Mutating a nanobody against sigma-24

The target is RNA polymerase subunit sigma-24 from Erwinia typographi, or possibly one domain of it. Every structure and every effect on binding here comes from computation, and none has been measured.

Target sequence: MPPLSDRQIREMLPHLQRFALWLTRNPHSAEDLVQSCLAKALGRWGGYRGEESLRAWLFAILYRQFIDGERRRKRYQRILGFFSGEEPVSESAETLAIADDTLRQFARLPADARALLLMVSVEGMSYQEAATALDIPIGTVMSRLSRARKQLHHHLEGQPSVALRRLK

Starting nanobody: QVKLEESGGGLVQAGGSLRLSCAASGSTSGISAMGWFRQAPGKEREFVADIDTSNSDTYYADSVKGRFTIYRDNYKNTVYLQMNSLKPEDTAVYYCNAYDSDLYEDYWGQGTQVTVSS

Structure prediction before any mutation:
């Protein structure tokens, strides 16, 4: 396997940055996540066999790191609420100001729904590539994608696939 | 933790019907969807149907549309799969699945055998 080149990194970086931004909804967190993803990818490069596109492989690493962080944060918040006797107000580190109503509705979706729409509808990944990256069965990809589009349709009154092109 | 208990499997002749049930217990507040998968011998586990626990929206695999109906009990975290017009190719172990959208975790039952004889 040839080493991951500077050219390949530069070609993938806008895709990773866009994905990280819409997962974290925070530009600072997105930058950290992209840097962490690339570091992990370099360490795992010997295990990439080219069975999926490089973009799909990198998205899987990025998504798993994001979700692992979210799980740790949510578990910690539940522990704090238990010991304090108060329900902690969960605050995502969201600082992304969005004036566009279409993009605001997308940002309000759950993170797994946002990831799925980005992978399939924005990046053009196959259902199987998305299933592998999300670590879920392919039939679950299909049902969750249908739900995510429905949620956007309800808020966007008709054409979520056209609206999602604006994320590009 | 979420625990899933399936029931209702068995042997039925082609054209017959069965109803599967799955009860979720434990820390269920984050469960956003429940559903069914199946696995025939020598095959991969495949999606059958699921239902959204907030609004009861349903989704079906093409192979079961019009024959199977998924629905839930309004008072419990229990889902049902009504299987009508059963065919021998529906023979499989059926697994209940629940998805916790707060923790991004899937839970699985132990499975219940459905056998459709010709």
């Amino acid at each position: 396997m040839p080493p991951l080149s500077d050219r390949q990194i530069r070609e993938m970086l806008p895709h990773l940055q866009r994905f990280a931004l819409w997962l974290t909804r925070n530009p600072h967190s997105a930058e950290d996540l992209v840097q962490s993803c690339l570091a992990k990818a370099l360490g795992r490069w010997g295990g990439y066999r080219g069975e999926e596109s490089l973009r799909a492989w990198l998205f899987a690493i990025l998504y798993r790191q994001f979700i692992d962080g979210e799980r740790r944060r949510k578990r910690y918040q539940r522990i704090l609420g238990f010991f304090s006797g108060e329900e902690p107000v969960s605050e995502s580190a969201e600082t992304l100001a969005i004036a566009d109503d279409t993009l605001r509705q997308f940002a309000r979706l759950p993170a797994d729904a946002r990831a799925l729409l980005l992978m399939v509808s924005v990046e053009g990944m196959s259902y199987q590539e998305a299933a592998t990256a999300l670590d879920i069965p392919i039939g679950t990809v299909m049902s969750r994608l249908s739900r995510a589009r429905k949620q956007l349709h309800h808020h966007l009154e008709g054409q979520p696939s056209v609206a999602l092109r604006r994320l590009k | 933790q979420v625990k899933l208990e399936e029931s209702g499997g068995g042997l039925v002749q082609a054209g017959g019907s069965l109803r599967l049930s799955c009860a979720a217990s434990g820390s269920t507040s984050g469960i956003s969807a429940m559903g069914w998968f199946r696995q025939a011998p020598g095959k991969e586990r495949e999606f059958v149907a699921d239902i959204d626990t907030s609004n009861s929206d349903t989704y079906y695999a093409d192979s079961v549309k019009g024959r199977f109906t998924i629905y839930r009990d309004n008072y419990k975290n229990t889902v049902y799969l009504q299987m009508n017009s059963l065919k021998p190719e529906d023979t499989a172990v059926y697994y209940c699945n629940a998805y916790d959208s707060d923790l991004y975790e899937d839970y699985w039952g132990q499975g219940t055998q459905v056998t459709v004889s010709s």

Residues are numbered sequentially along each chain, without an antibody scheme. The nanobody sits on a largely helical surface rich in positive charge. Its framework residue F37 rests on the target's P137, and F47 on G139 and S143. In CDR2, D50 and D52 form salt bridges with the target's R147, D57 pairs with K150, and Y59 lies across M142, S143 and S146.

In CDR3, Y99 meets the target's D112 and R144, while Y104 lies against I67, R71, A111 and D112. The binder's D102, E105 and D106 pair with the target's R78, R75 and R144, respectively. This design is the first lead.

Q: Does L103D, in CDR3, represent an improvement in predicted binding?

A: No, a regression. The backbone hydrogen bond to the target's R71 survives, but the aspartate finds no salt bridge among the nearby basic residues. The binder's E105 gains one with R71, while D102 loses R78 and Y104 stops packing on R71. The new charge seems to unsettle its neighbours.

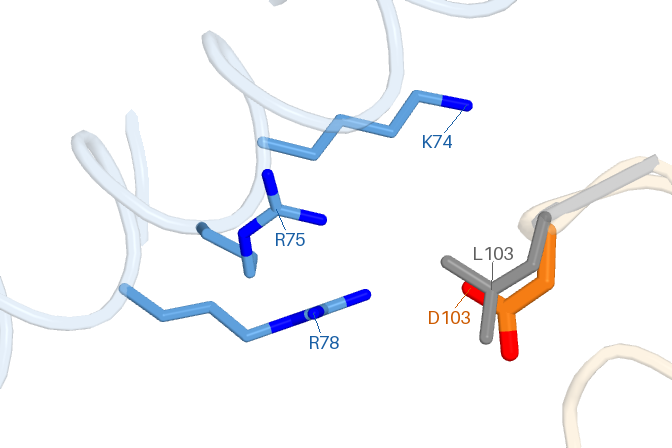
L103D, with the old side chain gray, the new one orange, and the target's K74, R75 and R78 blue. The close-ups each come from a single predicted structure, whose polar contacts are dashed; the discussion ignores those that don't recur across predictions.

Q: Does T28I/L103M retain, exceed or fall short of the current lead's predicted binding?

A: It exceeds it and becomes the lead. M103 keeps the backbone bond and adds packing against the target's R71, K74, R75 and R78, whose long carbon stems plausibly suit a flexible, nonpolar partner. Position 28, in CDR1, has no steady contact before or after. Methionine is the likelier contributor, but neither mutation is tested alone.

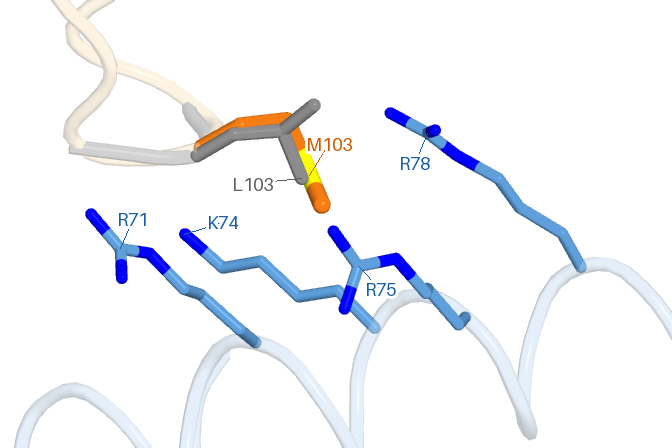
L103M beside the target's R71, K74, R75 and R78.

Q: Does Y99F/S101T, in CDR3, improve complementarity at the interface?

A: No, predicted binding worsens sharply. F99 still packs on the target's D112 and R144 but lacks the hydroxyl that bonded to D112, and the binder's Y104 also loses D112. T101, like the serine, only grazes the target. The missing hydrogen bond is the natural suspect, though the two mutations are not separated.

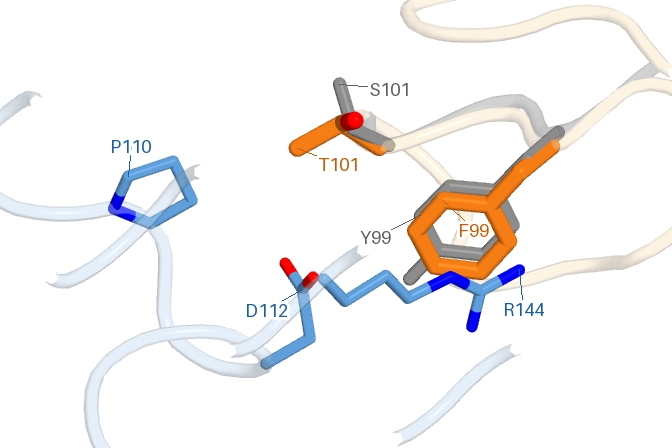
Y99F/S101T near the target's P110, D112 and R144.

Q: How does D50H, in CDR2, fare against the current lead?

A: It is predicted to fare far worse. The aspartate hydrogen-bonds to the target's S143 and forms a salt bridge with R147, whereas histidine merely brushes T140 and S143. A small acid apparently serves both partners as a bulkier, mostly neutral ring cannot.

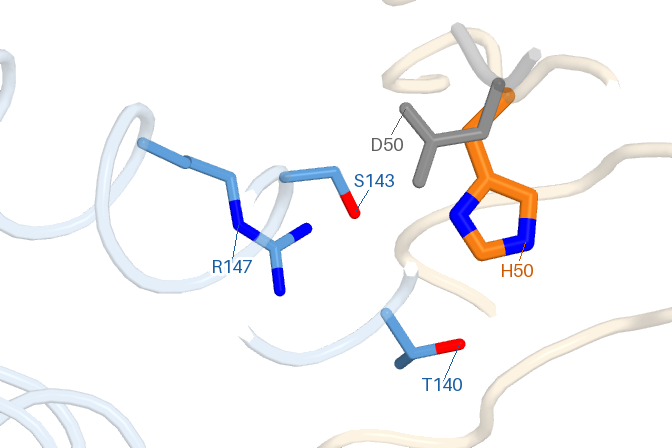
D50H with the target's T140, S143 and R147.

Q: Does N55D, in CDR2, reduce how well the binder holds the target?

A: No, the modelled hold becomes firmer, and the mutation is carried forward. Neither residue makes steady contact, but the binder's D57 gains a backbone hydrogen bond with the target's R147. The benefit may be indirect, through loop shape or extra negative charge facing a positive surface.

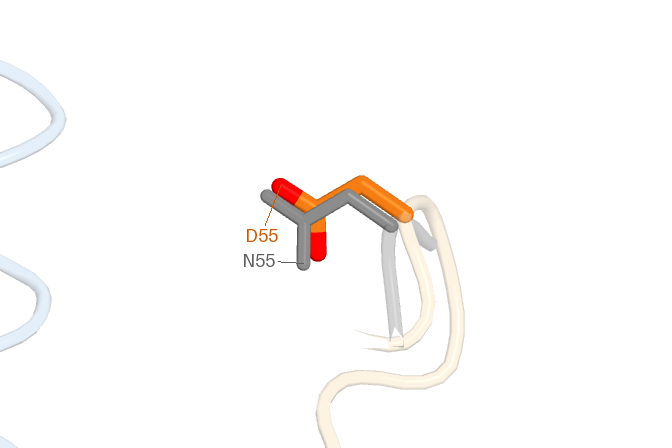
N55D, with no target residue close enough to draw.

Q: With Y59M, in CDR2, does the binder become less sticky?

A: Yes, it is predicted to be less sticky. Methionine keeps the target's S143 and S146 but trades M142 for R147, and the binder's E105 loses its salt bridge with R75. A flexible chain probably covers this stretch of helix less well than a broad ring.

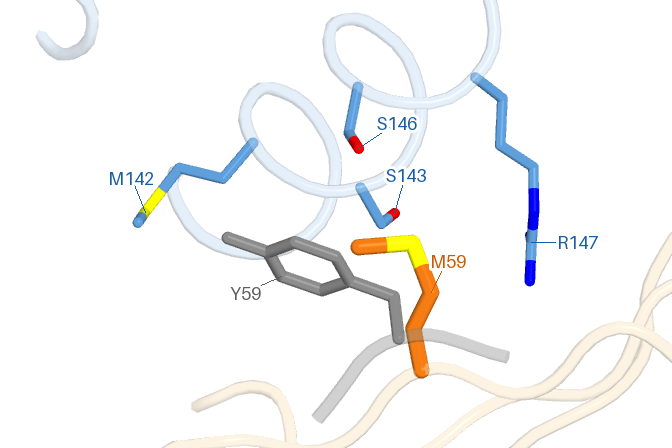
Y59M against the target's M142, S143, S146 and R147.

Q: Is D57E, in CDR2, an improvement?

A: No, a predicted regression. Aspartate pairs with the target's R147 and K150 and makes the backbone bond to R147. Glutamate has the same charge but engages only K150, suggesting that its extra carbon costs it the fit against R147.

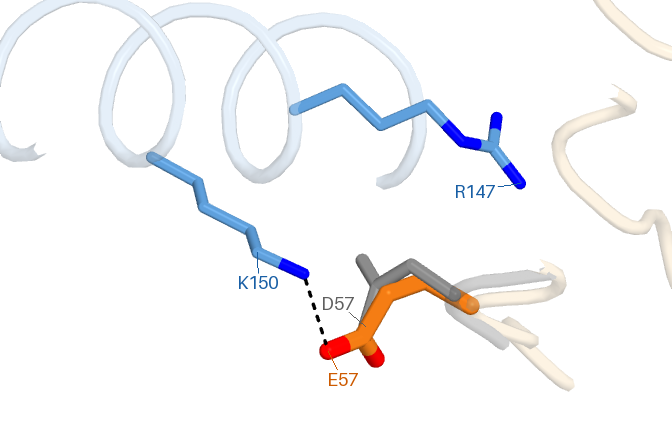
D57E beside the target's R147 and K150.

Q: Does Y99E match, exceed or fall short of the current lead?

A: It falls far short in predicted binding. Glutamate gains a salt bridge with the target's R144 but gives up the ring's packing and the hydrogen bond to D112, an acid that may repel it. The binder's Y104 loses D112 while picking up the target's E70, and M103 stops packing on R71.

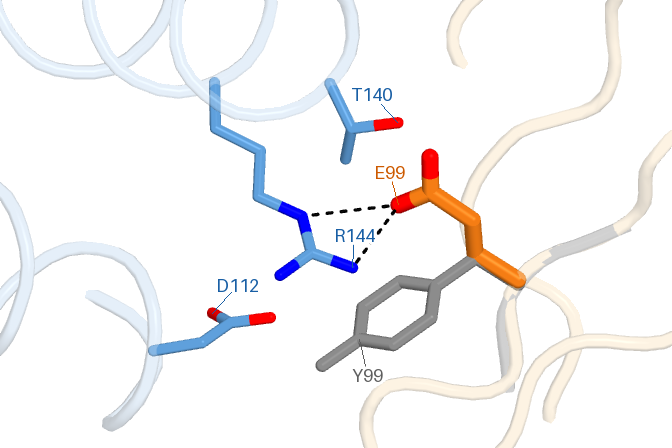
Y99E among the target's D112, T140 and R144.

Q: Does Y59E make the interface more complementary?

A: No, computed binding worsens greatly. Glutamate hydrogen-bonds to the target's S146 and pairs with K150, but the packing on M142, S143 and S146 goes, as does the binder's D52 contact with R147. New polar bonds seem a poor exchange for the surface tyrosine covers.

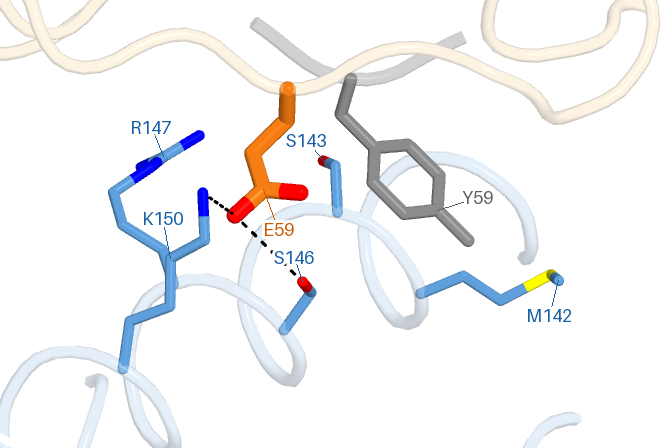
Y59E with the target's M142, S143, S146, R147 and K150.

Q: How does Y99Q/Y104S compare with the current lead?

A: It fares far worse in the prediction, which cannot place it reliably on the target. Both CDR3 rings are gone: Y99 served the target's D112 and R144, and Y104 covered I67, A111 and D112. Smaller polar side chains probably cannot fill that space, though the blame cannot be divided.

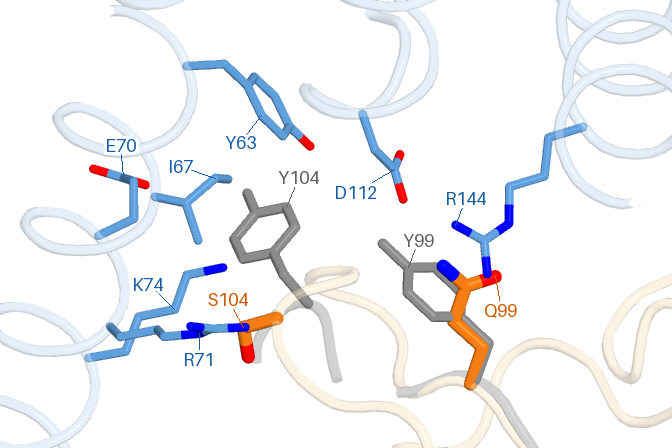
Y99Q/Y104S laid onto the earlier pose, near the target's I67, R71, D112 and R144.

Q: Does D57Y loosen the binder's hold?

A: No, the predicted hold is about the same, and the lead stays. Tyrosine gives up the salt bridges to the target's R147 and K150, but packs on both and on S146, to which it also hydrogen-bonds. The binder's Y104 loses the target's D112. Packing appears to compensate for charge here.

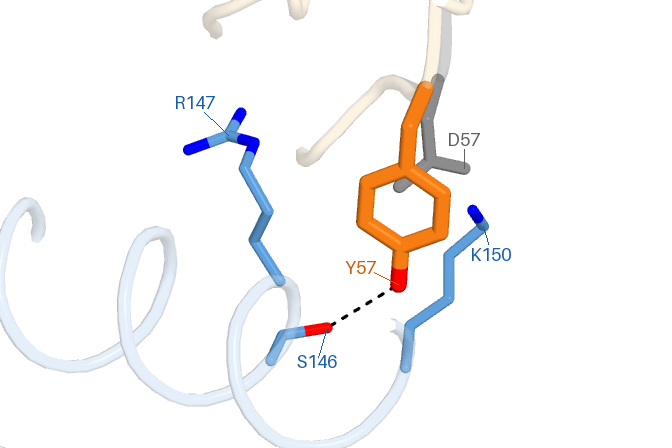
D57Y against the target's S146, R147 and K150.

Q: Does Y104K make the binder less sticky?

A: Yes, much less by prediction, and no dependable pose emerges. Tyrosine packs on the target's I67, A111 and D112. Lysine might seem a partner for D112, but it removes the ring and probably brings positive charge too close to the target's R71.

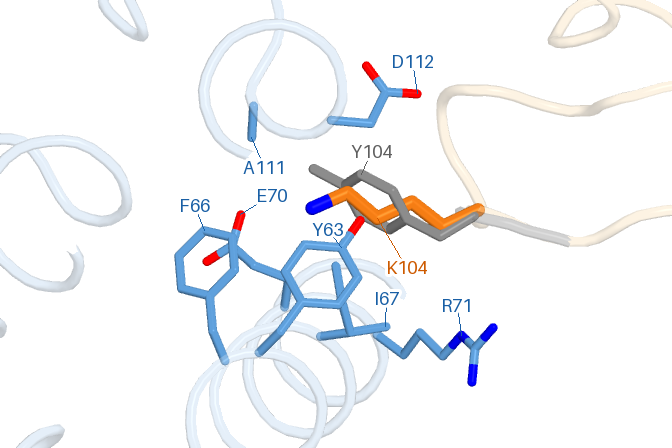
Y104K laid onto the earlier pose, near the target's I67, R71, A111 and D112.

Q: Does A33I, in CDR1, represent an improvement?

A: Yes, a predicted improvement, and it joins the lead. Alanine makes no steady contact, while isoleucine just reaches the target's R144 and R147. It may fill a gap or support neighbouring loops, but such light contact does not fully explain the gain.

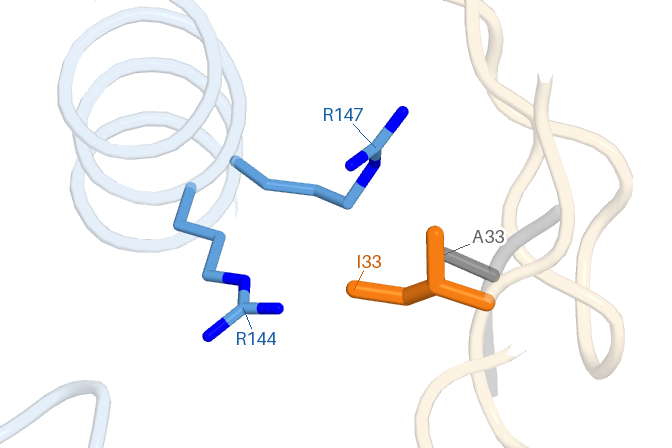
A33I near the target's R144 and R147.

Q: Does D52N/M103Q retain, exceed or fall short of the current lead's binding?

A: It is predicted to fall far short. D52 packs on the target's R147, whereas N52 only skims R72, suggesting a shifted pose. Q103 loses methionine's hold on the target's R71 and R75, and the binder's Y104 and E105 lose D112 and R75, respectively. Either mutation could be responsible.

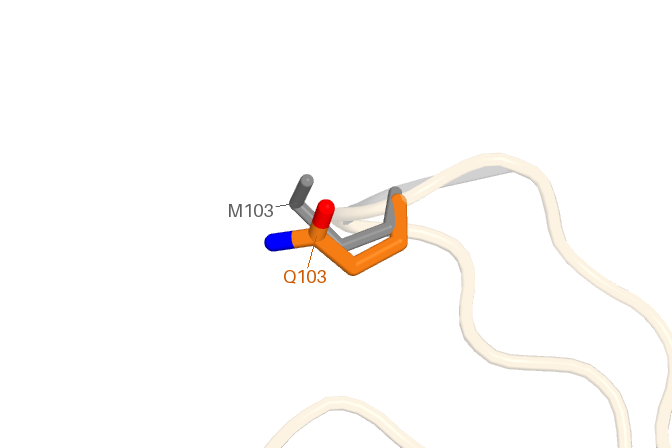
M103Q, with the old binder laid onto the new pose and no target residue close enough to draw.

Q: Does Y59H improve the fit at the interface?

A: No, modelled binding worsens sharply, and the pose becomes uncertain. Histidine is aromatic but smaller and more polar than tyrosine. Together with the methionine and glutamate results, this suggests that the target's M142, S143 and S146 need a large, mostly nonpolar face.

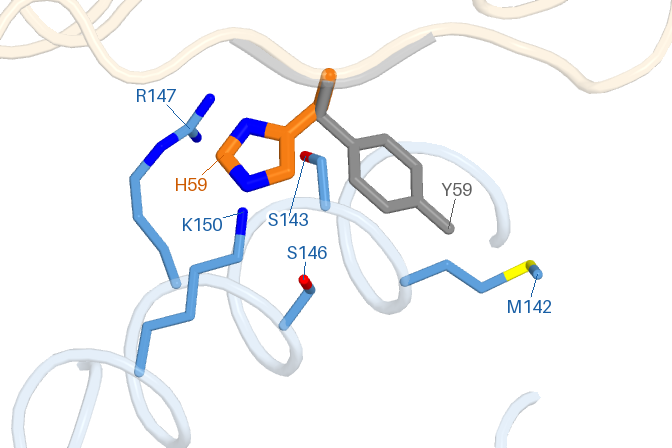
Y59H laid onto the earlier pose, beside the target's M142, S143 and S146.

Q: How does D57N/Y104L fare against the current lead?

A: It is predicted to fare worse. N57 keeps the backbone bond to the target's R147 but loses the salt bridges to R147 and K150, without the packing tyrosine offered there. L104 keeps the target's I67 and the backbone bond to R71 but loses D112. Both losses may contribute.

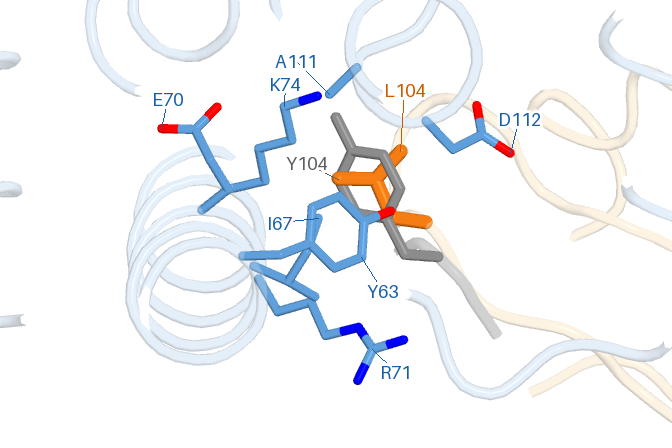
Y104L among the target's I67, R71, A111 and D112.

Q: Does D50W/D52Y reduce the binder's hold?

A: Yes, the predicted hold is greatly reduced, with no trustworthy pose. Two bulky rings replace the acids beside the target's R147, removing D50's salt bridge and its hydrogen bond to S143. Crowding and lost charge are both plausible causes, and neither mutation is isolated.

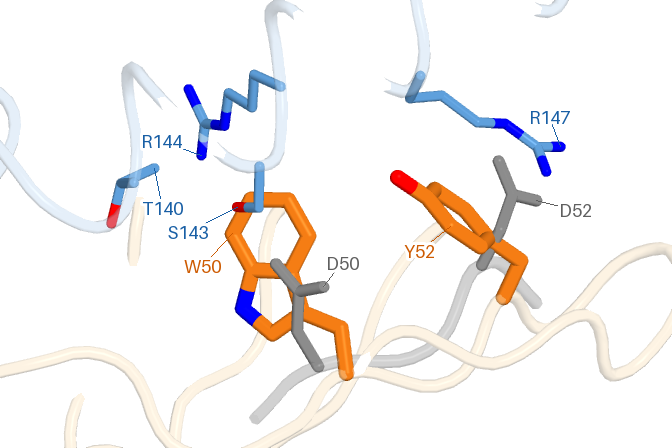
D50W/D52Y near the target's T140, S143, R144 and R147.

Q: With Y104R, does the binder become less sticky?

A: Yes, it is computed to be far less sticky, and its placement is unresolved. As with lysine, a positive side chain replaces the ring that packs on the target's I67 and D112. The partly nonpolar site, edged by the target's R71, probably disfavors that charge.

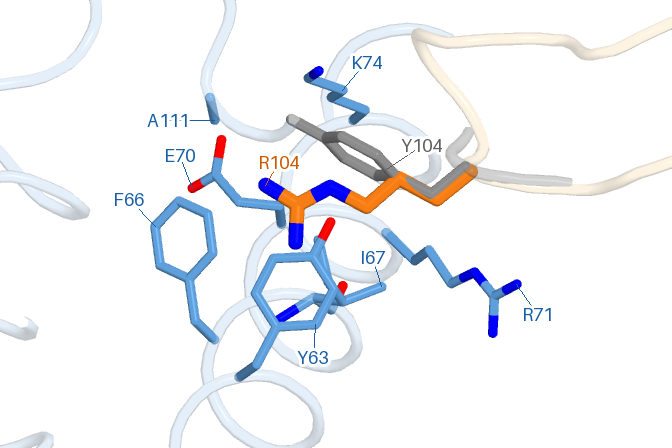
Y104R laid onto the earlier pose, near the target's Y63, I67, R71 and A111.

The best design overall carries T28I/A33I/N55D/L103M. It is predicted to bind far better than the start, and its interface is modelled with confidence.

Final sequence: QVKLEESGGGLVQAGGSLRLSCAASGSISGISIMGWFRQAPGKEREFVADIDTSDSDTYYADSVKGRFTIYRDNYKNTVYLQMNSLKPEDTAVYYCNAYDSDMYEDYWGQGTQVTVSS

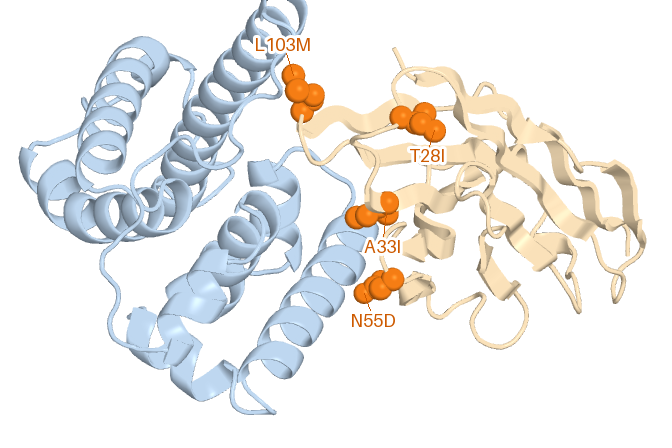
The final complex, with the target pale blue, the binder pale orange and the mutated side chains as orange spheres.

What does this target want from a binder? In CDR2, the predictions favor a small acid at 50 for the target's S143 and R147, and tyrosine at 59 across M142, S143 and S146. Position 57 does best when it engages both R147 and K150, by aspartate's charge or tyrosine's packing. Away from the main contacts, they favor aspartate at 55 and isoleucine at 33.

In CDR3, they favor tyrosine at 99 for the target's D112 and R144, and tyrosine at 104 for I67 and D112. Methionine at 103 appears to suit the target's R71 and R75, though it arrived together with T28I. The binder's F37, F47, E105 and D106 keep their contacts but are untested.

The predictions argue against rings at 50, positive charge at 104, and acids at 59, 99 or 103. Even on this positive surface, a new salt bridge does not appear to repay the loss of a well-packed tyrosine.